Substitutions in a nanobody against a TusA family sulfurtransferase

The target was a TusA family sulfurtransferase from the FCB group.

Target sequence: MEIKMTLDCKGLSCPMPMMKVAKAMKELNVGEVLEMFGTDPGTKTDLPNWCEKTGNQLIECTDLEGGITKMLIQKA

Starting nanobody, numbered sequentially along the chain: QVQLQESGGGLVQAGGSLRLSCAASGSTSSIGYMGWYRQAPGKEREQVAGIFENGFIIYADSVKGRFTISRDNDTVYLQMNSLKPEDTAVYYCAADDLDTPPYRDEIGYWGQGTQVTVSS

This is the structural model for those sequences.
């Protein structure tokens, strides 16, 4: 699995993580993976819902130390 | 440049309704996000609702089921029902160009704000 782009959204609140994801997805090609690190609890709900609406794949949602969540999204 | 103009604010009793409108003008063809934010005295500005160009909608938990965002071309609306004193704030329209690189942490465009006051 090749990560094409990594976004640092730690410390950012809704909707900024989702806006950065939306922008990043416009730069990715089908099959490419976006990695995002965030601390906003709302994004853990919003990102899966966004993936479902757009057809992109949420590959991973992992809680790390320090309240950080790592999310991997594959462009469809 | 994009200019945002809010309208529809005012004074309303608790339980009442207001409808906010925000018209975007200027170079609007690249706007991919429009939303409503609010700021109460002594608090940080927070998103109330946002709508993306693909129709994806986000609401703050505190307004779910009471507020509805909608977009018609370059105008975004916020229907606010079952208003509470806690909803009292200056409400700002915001917009962003989703074709820009994802490394910026700021919203691109802001309106001047409209006061919403909910009396108990």
């Amino acid at each position: 699995m090749e990560i094409k782009m990594t976004l640092d959204c730690k410390g950012l609140s809704c909707p900024m993580p989702m806006m950065k994801v939306a922008k990043a997805m416009k730069e990715l090609n089908v099959g490419e993976v976006l990695e995002m690190f965030g601390t906003d609890p709302g994004t853990k709900t919003d990102l899966p819902n966004w993936c479902e609406k757009t057809g992109n794949q949420l590959i991973e949602c992992t809680d790390l130390e320090g309240g950080i969540t790592k999310m991997l999204i594959q462009k469809a | 440049q994009v200019q945002l103009q809010e309208s529809g604010g005012g004074l309303v009793q608790a339980g009442g309704s207001l409808r906010l409108s925000c018209a975007a003008s200027g170079s609007t063809s690249s706007i991919g996000y429009m939303g409503w934010y609010r700021q109460a005295p002594g608090k940080e500005r927070e998103q109330v609702a946002g709508i993306f160009e693909n129709g994806f909608i986000i609401y703050a938990d505190s307004v779910k089921g009471r507020f509805t965002i909608s977009r018609d071309n370059d105008t975004v609306y916020l229907q606010m029902n079952s208003l509470k004193p806690e909803d009292t704030a200056v409400y700002y329209c915001a917009a962003d160009d989703l074709d820009t690189p994802p490394y910026r942490d700021e919203i691109g465009y802001w309106g001047q704000g409209t006061q919403v006051t909910v009396s108990s």

No structure or outcome here was measured; all come from computational prediction.

The first mutant, F56V, changed a CDR2 phenylalanine that rested against target helix residues D46, N49, W50 and K53. Predicted binding was reduced. Valine kept W50 and K53 but lost D46 and N49, and new contacts elsewhere did not compensate. The broad ring probably covered this patch better than a short, branched side chain could.

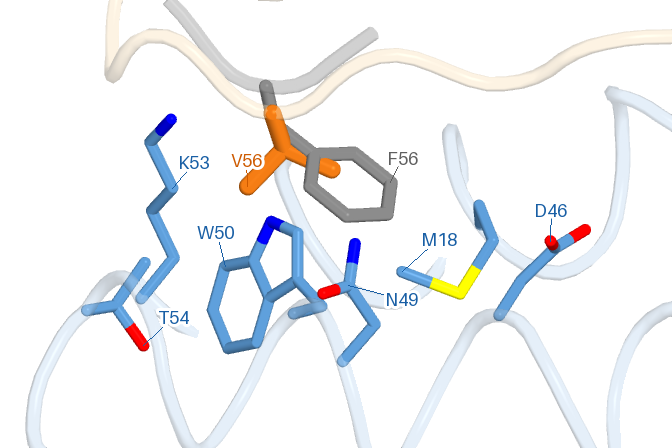
F56V with target M18, D46, N49, W50, K53 and T54, showing the old side chain in gray, the new in orange and target residues in blue. Here and below, any dashes link polar atoms that lie close in one sampled model; the description keeps to bonds found in a majority of the models.

F56K put lysine in place of the same ring on the target's W50 patch. The substitution was computed to be strongly unfavorable. The nanobody could no longer be placed with confidence, so no new contacts can be described. A flexible, positive side chain beside target K53 was plausibly a poor substitute for a flat hydrophobic face.

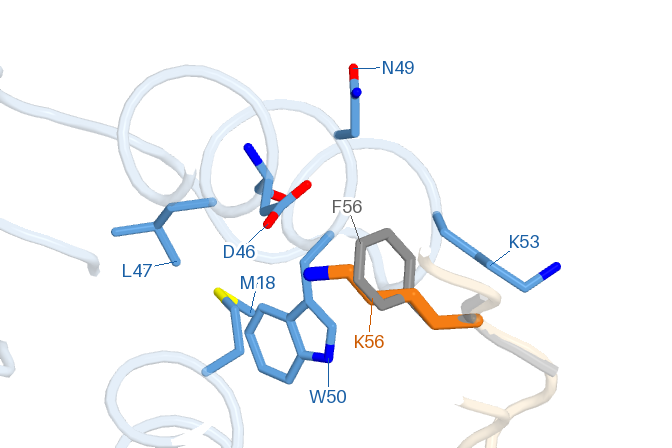
F56K laid onto the parent's pose, with target M18, D46, L47, N49, W50 and K53.

In CDR3, P101R replaced a proline that only grazed target K23 and E27. This mutant underperformed in silico. Arginine found no stable partner, binder T100 lost its hydrogen bond to target K23, and binder P102 left target L7 and A24. Proline restricts the backbone, so its job may have been to position its neighbors.

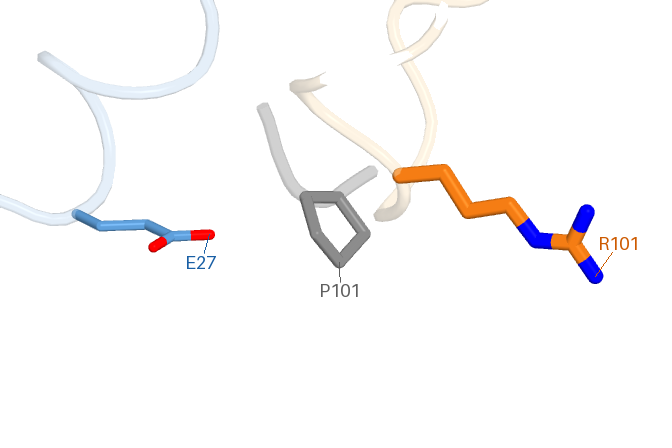
P101R with target E27.

I107L altered a CDR3 residue lying against target M16 and M19. Predicted binding was essentially unchanged. Leucine touched the same methionines, while binder Q47 gained target C14 and binder L98 gained A22. Flexible methionines can presumably accommodate either of these similarly sized hydrophobic side chains. The starting design remained the parent sequence.

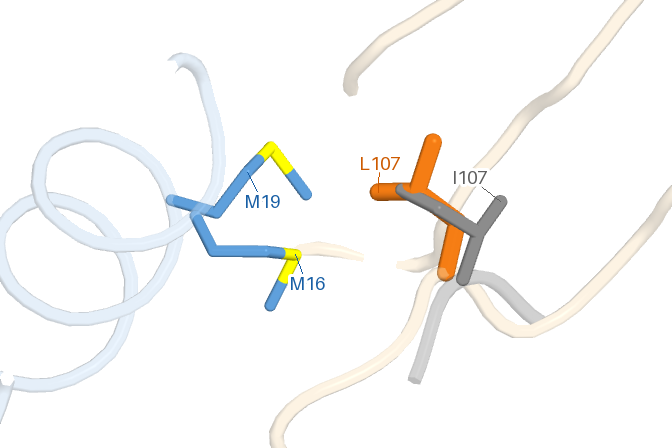
I107L with target M16 and M19.

G55D added a side chain at a CDR2 glycine that just brushed target K53. Predicted binding was improved, and D55 entered the parent sequence. The aspartate also only brushed K53, so the contacts do not explain the gain. A negative charge near the lysine may have helped even without a salt bridge.

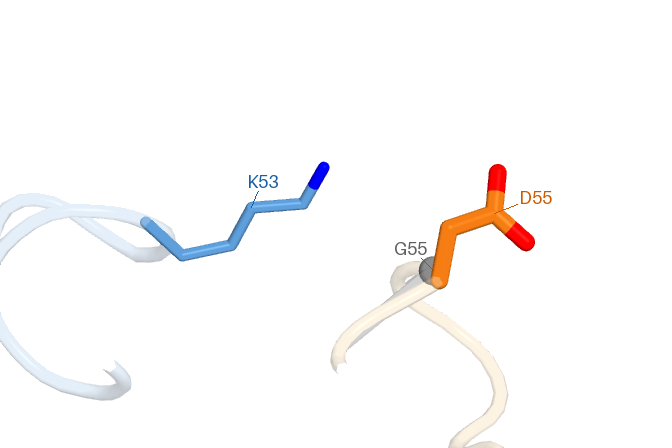
G55D with target K53.

I107P returned to the isoleucine on target M16 and M19. The mutant outperformed the parent sequence in silico and replaced it. Proline kept M19 but lost M16. Binder Q47 gained target C14, although that had also happened with leucine, to no benefit. Perhaps proline stiffened the end of CDR3 while still offering a nonpolar surface.

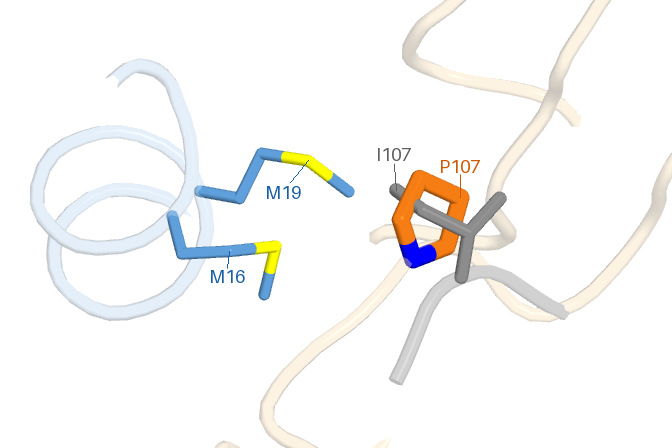
I107P with target M16 and M19.

Y33I changed the CDR1 tyrosine that covered target P15 and M19. Predicted binding was sharply reduced. Isoleucine held only M19, and although binder I58 picked up P15, that did not make up the difference. Aromatic rings stack well against proline, so hydrophobicity alone was probably insufficient here.

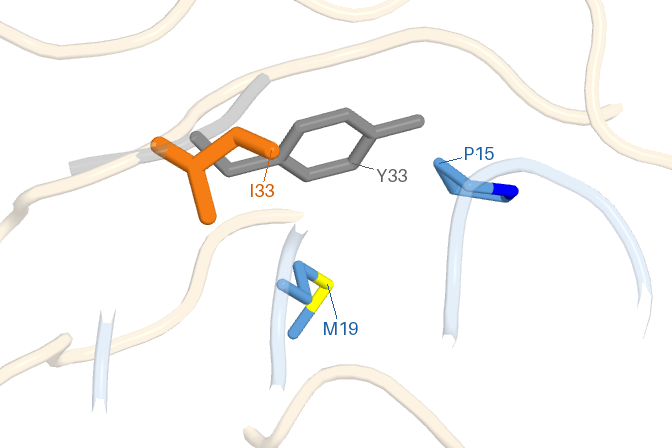
Y33I with target P15 and M19.

E53D shortened a CDR2 glutamate that formed a salt bridge with target K26. This was computed to be unfavorable. Aspartate made no lasting contact with the target. It has the same charge but one less methylene, which apparently left the lysine out of reach.

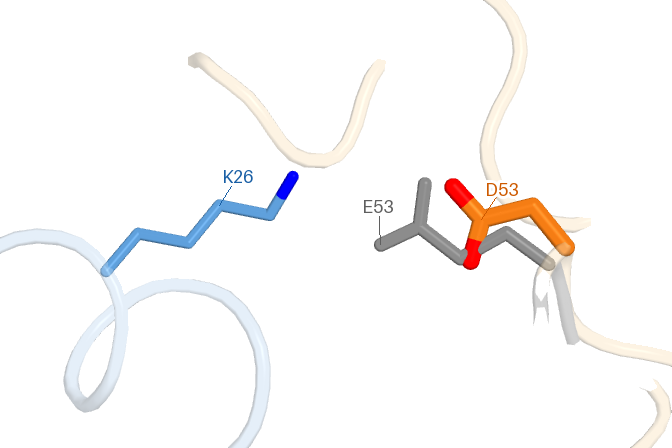
E53D with target K26.

Y33T placed a small polar residue where tyrosine spanned target P15 and M19. It underperformed by a wide margin in silico. Like isoleucine, threonine retained M19 and lost P15, and extra CDR3 contacts did not offset this. Both results suggest that the ring was needed to cover the two target residues together.

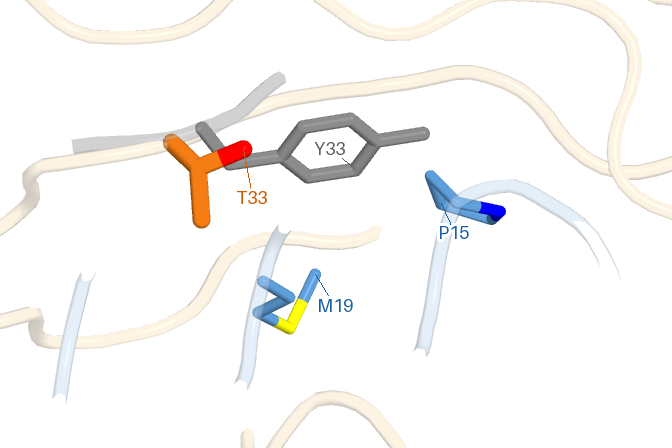
Y33T with target P15 and M19.

The next mutant was N54E/D99T/P101Y. Binder N54 had lightly touched target W50, K53 and T54, D99 had formed a salt bridge with K26, and P101 had skimmed K23 and E27. The combination was computed to be highly unfavorable. E54 remained peripheral, T99 gave up the salt bridge, and Y101 settled against target E27. As with P101R, the binder's T100 lost its bond to target K23 and its P102 left L7. The missing charge pair and a disturbed loop were both plausible causes, but could not be separated.

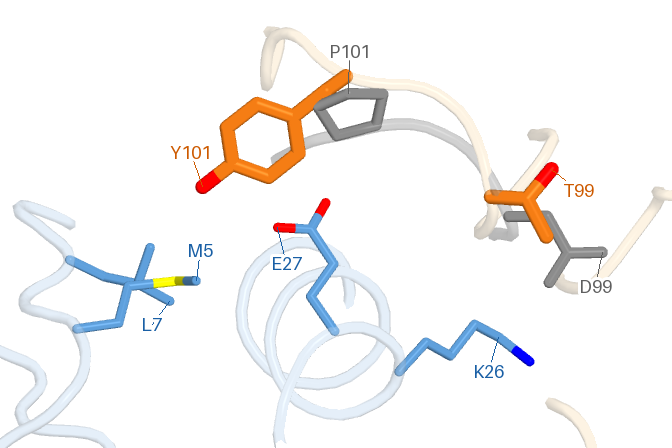
P101Y and D99T with target M5, L7, K26 and E27.

N54L/T100N/P102R changed the peripheral N54 along with T100, which hydrogen-bonded to target K23, and P102, which lay against target L7, K20, K23 and A24 and made a backbone hydrogen bond with K20. Predicted binding was improved, making this the new parent sequence. L54 packed against target T54, and binder D97, N100 and R102 made backbone hydrogen bonds with K23. Binder Y103 now occupied P102's former patch and hydrogen-bonded to target E27 and the backbone of A24. Binder F52 gained target P15, while framework Y37 lost it and Q47 lost C14. The rearranged CDR3 probably fitted the helix better, though no single substitution could be credited.

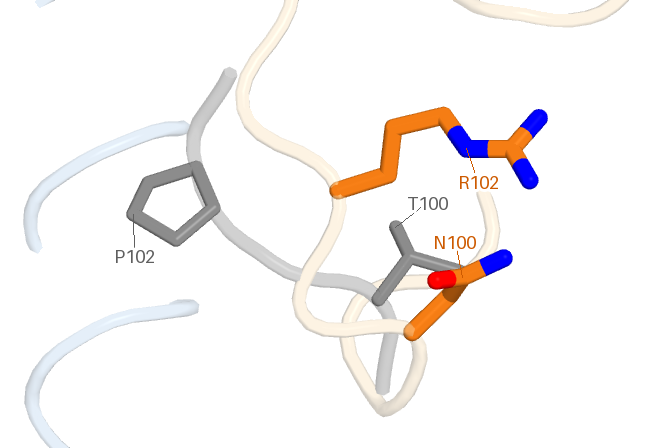
P102R and T100N, with the old binder laid onto the new pose and no target residue near enough to draw.

In this background, P101L replaced a proline that made only glancing contact with target E27. Predicted binding was greatly reduced. Leucine reached target M19 and K23, but binder D97 lost its backbone hydrogen bond with K23. As with arginine and tyrosine, removing this proline disturbed nearby contacts, suggesting that loop shape mattered more than added packing.

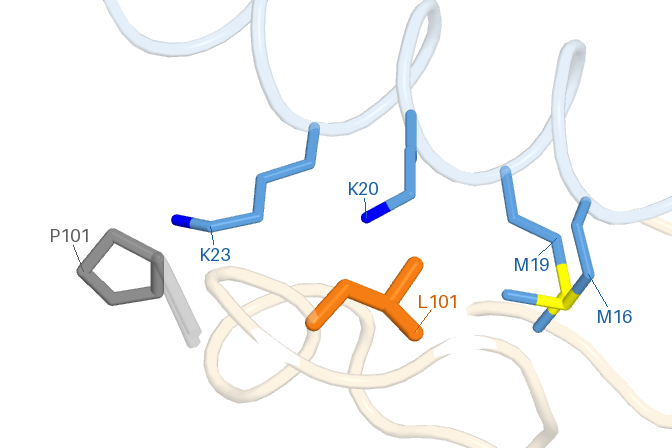
P101L with target M16, M19, K20 and K23, the old binder laid onto the new pose.

L54P substituted the CDR2 leucine resting on target T54. The mutant markedly underperformed in silico. Proline had no consistent target contact. Binder D55 gained a salt bridge with target K53, but the binder's E53 lost K26, D97 lost its bond with K23 and Y103 stopped packing on E27. Proline may have distorted the CDR2 turn, shifting how the whole nanobody sat.

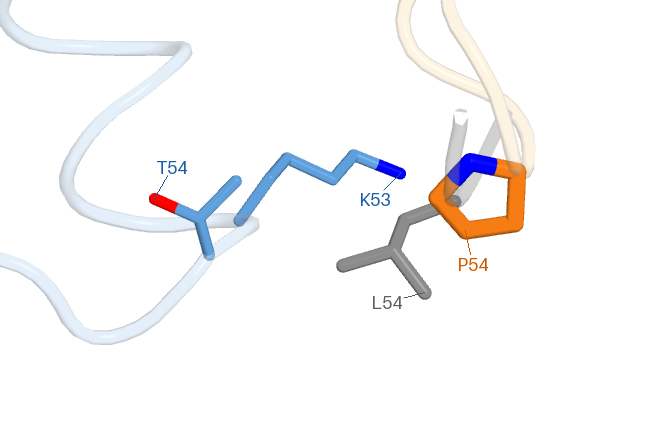
L54P with target K53 and T54.

L54Y/F56I/I58W changed CDR2 residues that touched, respectively, target T54, the D46/N49/W50 patch, and M18 and D46. The set was computed to be very unfavorable. Y54 contacted target K53 and T54, I56 lost N49, and W58 lay on C14 and P15 instead. Binder E53 traded its K26 salt bridge for a hydrogen bond to target W50, while F52 lost target P15 and D97 its bond with K23. The redistributed bulk probably displaced the loop, but the individual effects were not isolated.

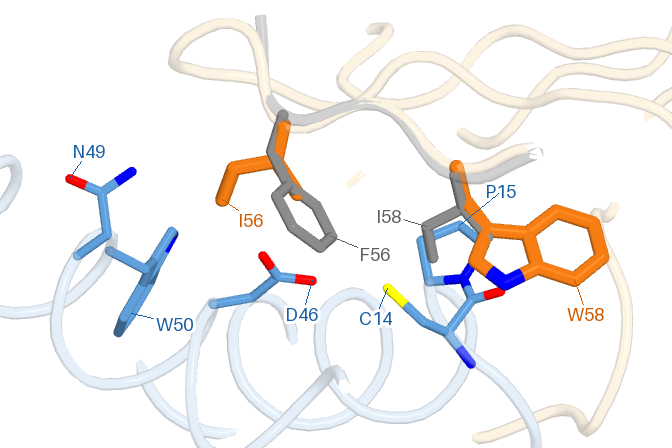
I58W and F56I with target C14, P15, D46, N49 and W50, the old binder laid onto the new pose.

D97S/N100S/P107I replaced two CDR3 residues that made backbone hydrogen bonds with target K23, together with the proline now lying on target M16. Predicted binding was reduced. S100 still hydrogen-bonded to K23, but S97 lost steady contact and I107 scarcely met M16 or M19. Binder R102 lost its K23 bond, and Y33 and F52 left target P15 as Y37 regained it. A looser hold on K23 and undoing the earlier I107P gain may both have contributed.

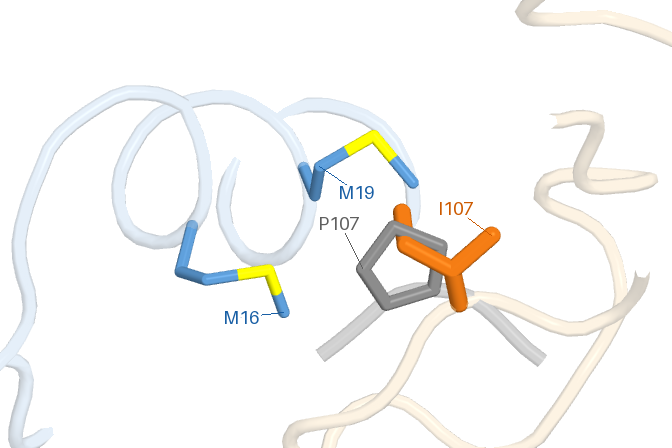
P107I with target M16 and M19.

L54M/F56S/D105E altered the leucine on target T54, the phenylalanine on D46, N49 and W50, and a CDR3 aspartate that touched target L12 and formed a salt bridge with K20. Predicted binding was severely reduced, and no reliable binding arrangement emerged. Losing the ring at 56 was a likely cause given the earlier single mutants, though the other substitutions could have contributed.

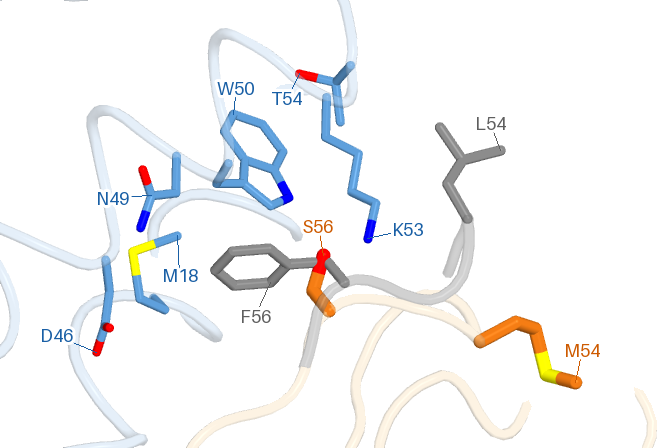
F56S and L54M with target M18, D46, N49, W50, K53 and T54.

L54Y/Y103H/E106W changed the leucine on target T54, the tyrosine spanning target L7, K20, K23, A24 and E27, and a glutamate at the fringe of target M16. It underperformed badly in silico, and its position on the target was uncertain. Histidine is smaller than tyrosine and lacks its hydroxyl, so it may have failed to fill that site. However, Y54 had appeared in another poor mutant, and bulky W106 was never tested alone.

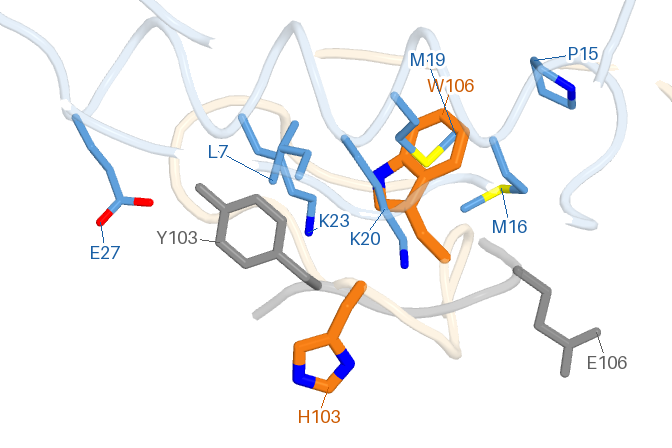
Y103H and E106W laid onto the parent's pose, with target L7, P15, M16, M19, K20, K23 and E27.

The best design overall carried N54L/G55D/T100N/P102R/I107P. Its predicted binding was greatly improved over the start, with a confidently modelled interface.

Final sequence: QVQLQESGGGLVQAGGSLRLSCAASGSTSSIGYMGWYRQAPGKEREQVAGIFELDFIIYADSVKGRFTISRDNDTVYLQMNSLKPEDTAVYYCAADDLDNPRYRDEPGYWGQGTQVTVSS

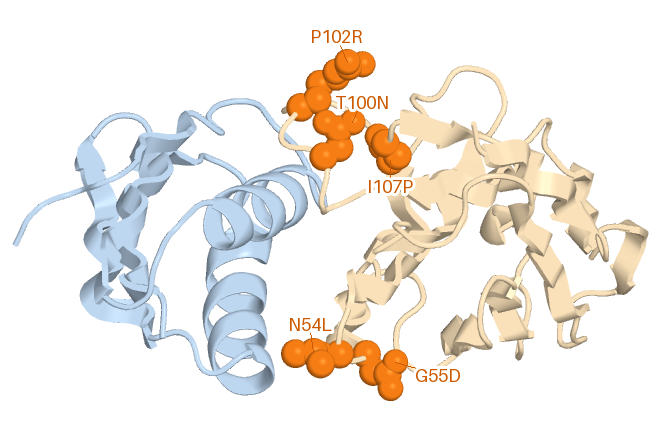
The final complex, with the target pale blue, the binder pale orange and side chains that differ from the start as orange spheres.

Against this target, the predictions favor aromatic rings on its exposed nonpolar surfaces: binder Y33 over target P15 and M19, and F56 against D46, N49 and W50. Binder Y103 on the patch from target L7 to E27 also looks valuable, although it was never changed alone. Hydrophobic binder residues F52, I58 and L98 completed the cover of target M18 and M19.

The target's lysines call for acidic partners with enough reach. Binder E53 and D99 paired with target K26, D96 with K23, and D105 with K20, while aspartate was preferred to glycine at binder 55, near target K53. The predictions also favor prolines at binder 101 and 107, probably for loop shape, and the L54/N100/R102 combination, which came with packing on target T54 and backbone hydrogen bonds with K23.

They argue against small or positively charged replacements for the rings, shortening binder E53, putting proline at 54 and removing it from 101. Added contacts seldom compensated when those supporting interactions were lost.